Researcher: The target is the sulfurtransferase TusA, from the Terrabacteria group.

Target sequence: MNTLDARGLSCPEPVVMLRKAMASQEPAYQIVVDNPTSRENVTRYAEHQGYQVACVEHGGEYTLSITK

Starting nanobody, numbered sequentially along its chain: QVKLEESGGGLVQAGRSLRLSCAASEHSSDIVVMGWFRQAPGKERESVAVIILENGSASYADSVKGRFTISRDNAKKTLYLQMNSLKPEDTAVYYCAANLKGSRRFASWGQGTQVTVSS

Modeller: All structures and binding effects here are computational predictions, with no experimental measurements behind them.

Researcher: What's the verdict on V33I with R104H in the nanobody?

Modeller: Unfavourable, with weaker predicted binding, so the starting design remains our baseline. In it, Val33 of CDR1 rests against target Ser65, and Arg104 of CDR3 forms a salt bridge with target Glu47. Histidine is shorter and mostly uncharged, so it probably cannot keep that bridge. The mutant has no reliable pose, though, and the added bulk of Ile33 may also matter.

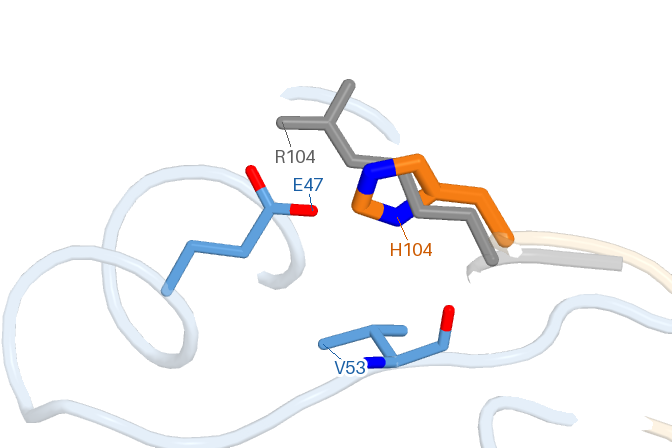
R104H near target Glu47 and Val53, with the old side chain gray, the new one orange and target residues blue. These views use one predicted model apiece and draw its polar contacts as dashes; the discussion ignores those that don't recur across predictions.

Researcher: Do I52F and S103N compromise recognition of the target?

Modeller: Yes, predicted recognition is severely compromised. The binder's Ile52, in CDR2, nestles against target Ala28, Ser65 and Thr67, while its Ser103, in CDR3, makes a backbone hydrogen bond to target Gln52. A phenyl ring may crowd the first site, and asparagine may reshape the loop, but no trustworthy pose emerges to show either.

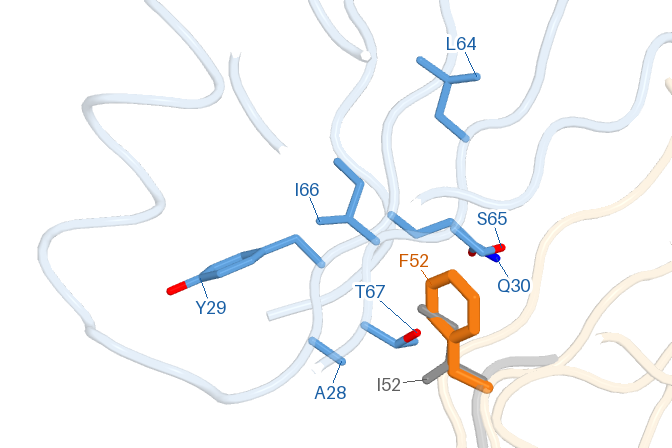
I52F overlaid on the baseline pose, near target Ala28, Ser65 and Thr67.

Researcher: Do L100K and S103N give better predicted affinity than the baseline has?

Modeller: No, much poorer predicted affinity, with no dependable binding geometry. Leu100, like Ser103, bonds to target Gln52 through its backbone. New side chains could in principle preserve such bonds, so the damage may come through the shape of CDR3. S103N appears in another losing mutant, but never alone.

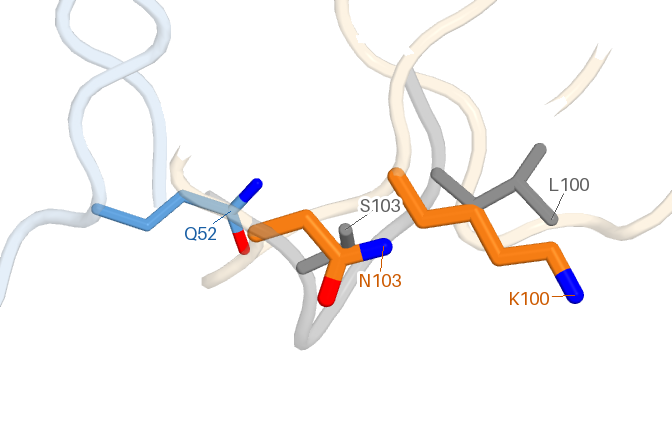
S103N and L100K overlaid on the baseline pose, beside target Gln52.

Researcher: How does I52F fare when paired with G102Y?

Modeller: Very unfavourably: predicted binding is far weaker, and the binder's position is unresolved. The binder's Gly102 also makes a backbone hydrogen bond to target Gln52. Glycine permits turns that other residues resist, so tyrosine could strain CDR3. Crowding by Phe52 in CDR2 is another possible cause.

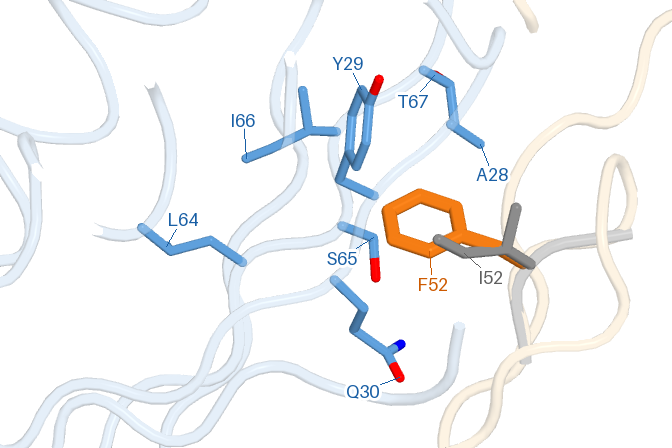
I52F superimposed on the baseline pose, with target Ala28, Gln30, Ser65 and Thr67.

Researcher: Does combining I52V, S103Y and F106Y compromise recognition?

Modeller: Yes, predicted recognition suffers badly. Valine shortens the binder's side chain facing target Ala28, Ser65 and Thr67, and Tyr103 puts a large ring in the stretch that holds target Gln52. Phe106 in CDR3 lies against target Val56, where an added hydroxyl may be unwelcome. Without a credible pose, I can't separate these effects.

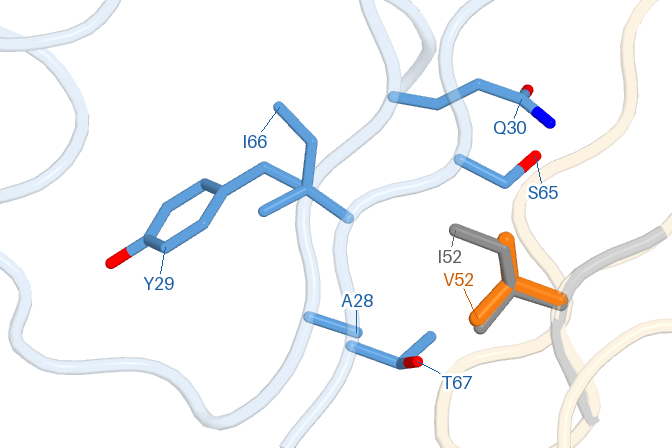
I52V overlaid on the baseline pose, near target Ala28, Ser65 and Thr67.

Researcher: Is affinity expected to beat the baseline's with S59Y and L100Y?

Modeller: No, it is expected to be far poorer. Ser59 in CDR2 sits close against target Thr63 and hydrogen-bonds to it. Tyrosine also has a hydroxyl, but holds it much farther out, probably too far for that bond. Tyr100 might also disturb the loop's backbone bond to target Gln52. The mutant's docking is too uncertain to tell.

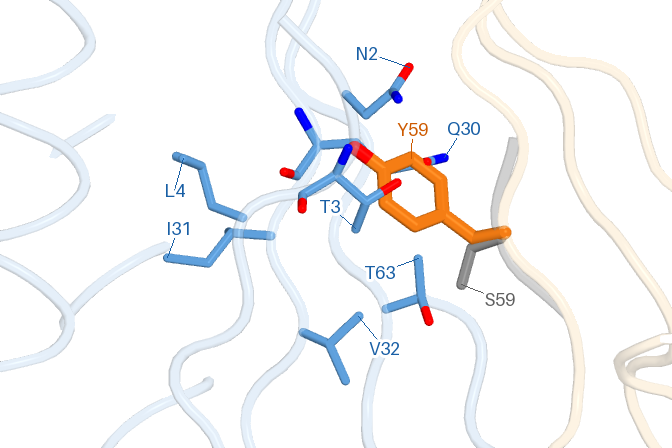
S59Y placed on the baseline pose, near target Thr3, Val32 and Thr63.

Researcher: What's the verdict on N99R with K101F?

Modeller: Strongly unfavourable, with much weaker computed binding and no settled pose. In CDR3, Asn99 hydrogen-bonds to target Gln52 and touches target Ala54, while Lys101 only grazes that glutamine. Arginine may be too long for the asparagine's place, and phenylalanine swaps a flexible, charged side chain for a hydrophobic ring. Either could be responsible.

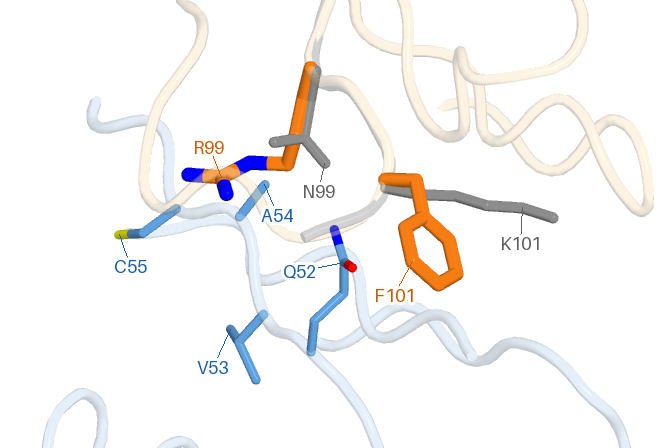
N99R and K101F overlaid on the baseline pose, along target Gln52 to Cys55.

Researcher: Do V33Q, L100T and R104K together compromise recognition?

Modeller: Yes, predicted recognition is compromised, and the new contacts can't be read reliably. Glutamine brings a longer, polar group to where Val33 meets target Ser65, and threonine branches beside the backbone that bonds to target Gln52. Lysine keeps Arg104's charge but lacks its reach and forked head, which might matter for pairing with target Glu47.

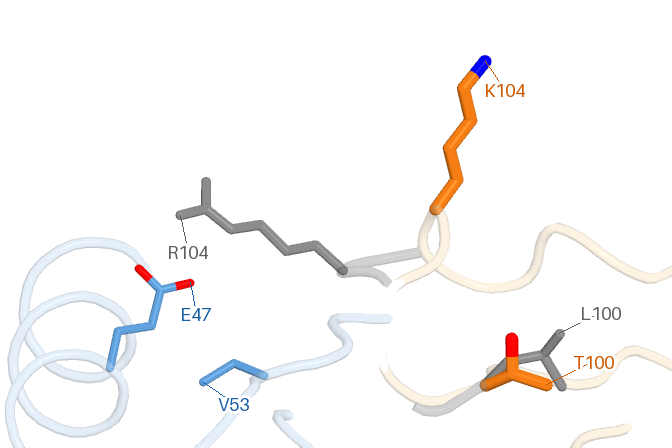
R104K and L100T superimposed on the baseline pose, with target Glu47 and Val53.

Researcher: Do V32L, E54V and R105E give better predicted affinity than the baseline has?

Modeller: Yes, much better predicted affinity, and this mutant becomes the baseline. In CDR1, Leu32 keeps valine's contact with target Thr67 and also reaches target Gln52. In CDR2, Val54 retains glutamate's contact with target Pro27 but not Ala28. Position 105 in CDR3 has no lasting target contact before or after, while Phe106 now also meets target Ala54.

The binder's Ala58 loses its backbone bond to target Thr3. Its Asp62 loses a salt bridge to target Arg7, though its Lys65 also escapes that arginine's like charge. Better nonpolar packing plausibly outweighs the losses, but no single replacement can take the credit.

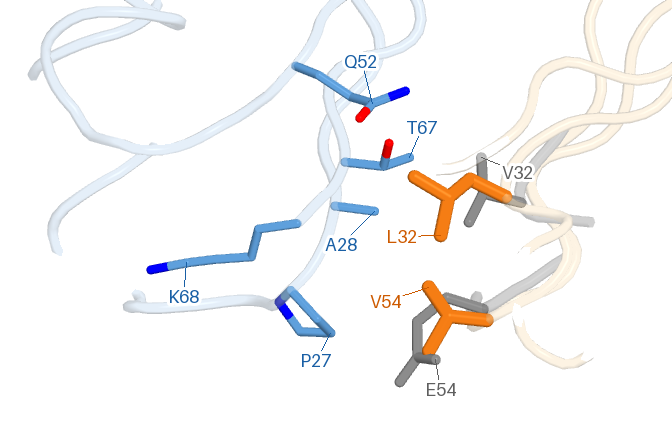
V32L and E54V with target Pro27, Ala28, Gln52 and Thr67.

Researcher: What's the verdict on N99H alone?

Modeller: Unfavourable, with weaker modelled binding. Histidine still touches target Ala54, and the binder's Val33 now does too, but the asparagine's hydrogen bond to target Gln52 disappears. So do the backbone bonds from Leu100 and Ser103 to that residue. I infer that the compact amide helps position the whole loop, which would also fit the earlier result with arginine.

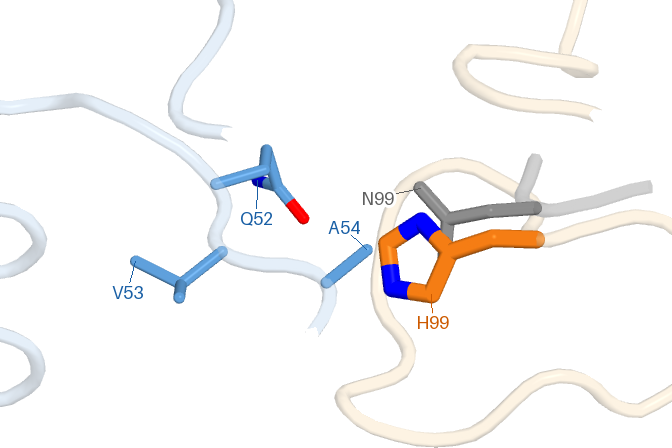
N99H beside target Gln52, Val53 and Ala54.

Researcher: Do L100E and K101R compromise recognition?

Modeller: No, predicted recognition improves, and both are carried into the new baseline. Glu100 keeps leucine's backbone bond to target Gln52. Arg101 brushes that glutamine, as lysine does, and now skims target Lys68 too. Those faint contacts don't explain the gain, and either replacement could be behind it.

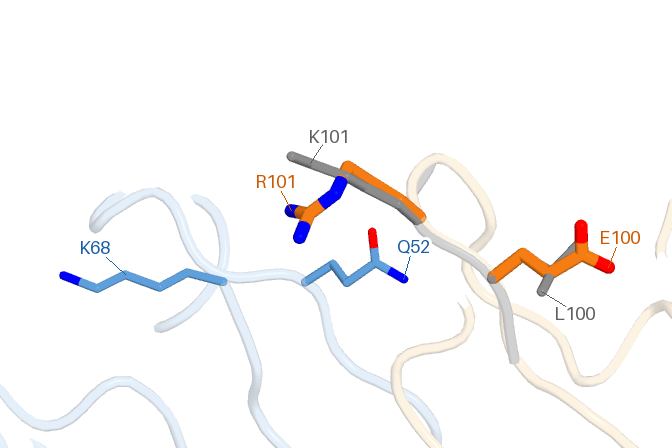
L100E and K101R near target Gln52 and Lys68.

Researcher: Does R101T raise predicted affinity above this baseline's?

Modeller: No, predicted affinity is far poorer. Threonine still grazes target Gln52 but no longer reaches Lys68. In the binder's framework, Glu46 takes over from Ser47 in hydrogen-bonding to target His58. These small shifts hardly account for so large a drop. Arginine's length or charge may support CDR3 in ways the contacts don't reveal.

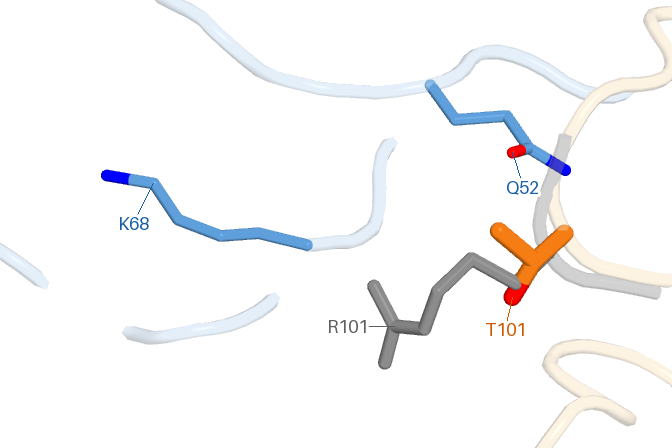
R101T with target Gln52 and Lys68.

Researcher: And the verdict on R101F?

Modeller: Very unfavourable, with far weaker predicted binding and no convincing pose. Arginine's light touch on target Gln52 and Lys68 is evidently a poor guide to its importance. Neither a small polar residue nor a large aromatic one substitutes, which suggests a preference for a long, flexible, positive side chain.

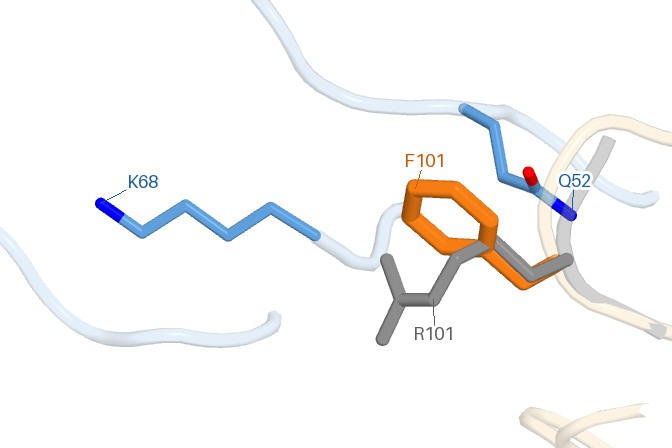
R101F overlaid on the baseline pose, near target Gln52 and Lys68.

Researcher: Does S57L compromise recognition?

Modeller: No, predicted recognition improves greatly, making this the baseline. Ser57 in CDR2 only skims target Met1 and Gln30, whereas leucine fits against target Met1, Asn2, Tyr29 and Gln30. Contacts present in the starting design also return: the binder's Asn55 bonds to the backbone of target Ala28, and its Ser59 touches and bonds to target Thr63. The larger hydrophobic side chain probably fills unused space and steadies CDR2.

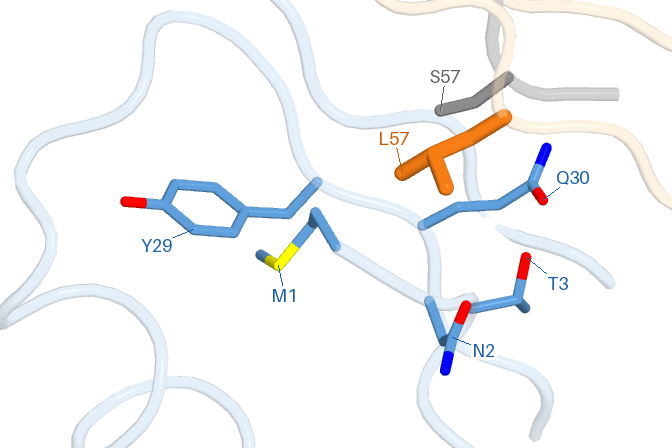
S57L among target Met1, Asn2, Tyr29 and Gln30.

Researcher: With Leu57 in place, does R101F give better predicted affinity than the baseline has?

Modeller: No, predicted affinity is again much poorer, and the binder finds no dependable position. The added CDR2 packing apparently cannot make up for putting a ring where arginine approaches target Gln52 and Lys68.

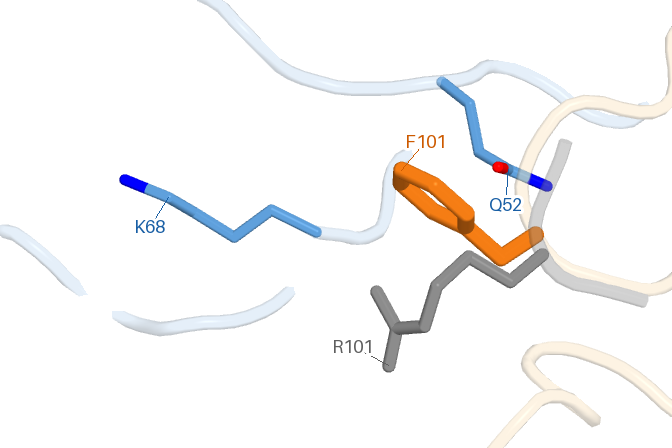
R101F superimposed on the baseline pose, beside target Gln52 and Lys68.

Researcher: What's the verdict on F106S?

Modeller: Strongly unfavourable, with much weaker computed binding. The binder's Phe106 covers target Ala54 and Val56, a nonpolar patch on a strand. Serine is small and polar, so it would probably leave that patch uncovered, although the mutant's own pose is too uncertain to confirm this.

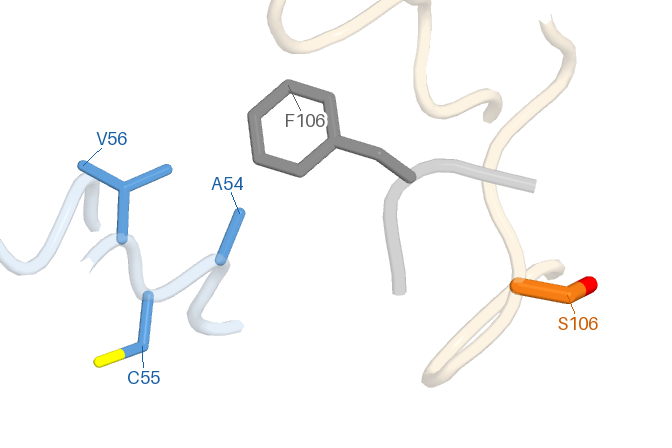
F106S overlaid on the baseline pose, with target Ala54, Cys55 and Val56.

Researcher: Do L32I, R104P and F106L compromise recognition?

Modeller: Yes, predicted recognition is severely compromised, with no reliable pose. Isoleucine branches earlier than leucine and may not span target Gln52 and Thr67. Proline cannot form the salt bridge to target Glu47 and constrains the CDR3 backbone. Leu106 offers target Ala54 and Val56 less surface than a ring does. Their separate shares are unknown.

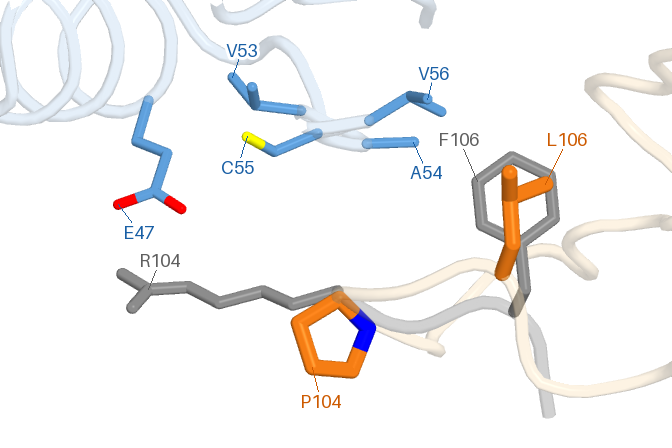
F106L and R104P near target Glu47, Ala54 and Val56.

Researcher: Which design comes out best overall?

Modeller: The one carrying V32L, E54V, S57L, L100E, K101R and R105E. It has a confidently modelled interface and far better predicted binding than the starting nanobody.

Its sequence: QVKLEESGGGLVQAGRSLRLSCAASEHSSDILVMGWFRQAPGKERESVAVIILVNGLASYADSVKGRFTISRDNAKKTLYLQMNSLKPEDTAVYYCAANERGSREFASWGQGTQVTVSS

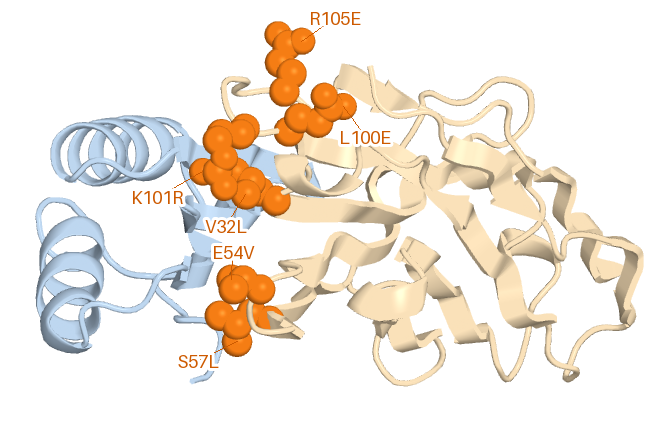
The whole final complex, with the target pale blue, the binder pale orange and side chains that differ from the start as orange spheres.

Researcher: What does this target want from a binder?

Modeller: The predictions favor nonpolar coverage of its strands, held in place by hydrogen bonds. The clearest evidence is for leucine at binder position 57, against target Met1, Asn2, Tyr29 and Gln30, and phenylalanine at 106, over target Ala54 and Val56. The binder's Leu32, Val33, Phe37, Val50, Ile52 and Val54 extend that coverage, while its small polar Ser47, Asn55 and Ser59 bond to target His58, Ala28 and Thr63, respectively.

In CDR3, they favor a compact amide at 99 and a loop that presents the backbone of Glu100, Gly102 and Ser103 to target Gln52. Arginine is preferred at 101 despite its slight contacts, and the best design keeps Arg104 paired with target Glu47.

They argue against histidine at binder position 99, threonine or phenylalanine at 101, and serine at 106. Aromatic rings at 52, 59, 100, 102 or 103, asparagine at 103 and replacements of Arg104 also look risky, though those appear only alongside other changes.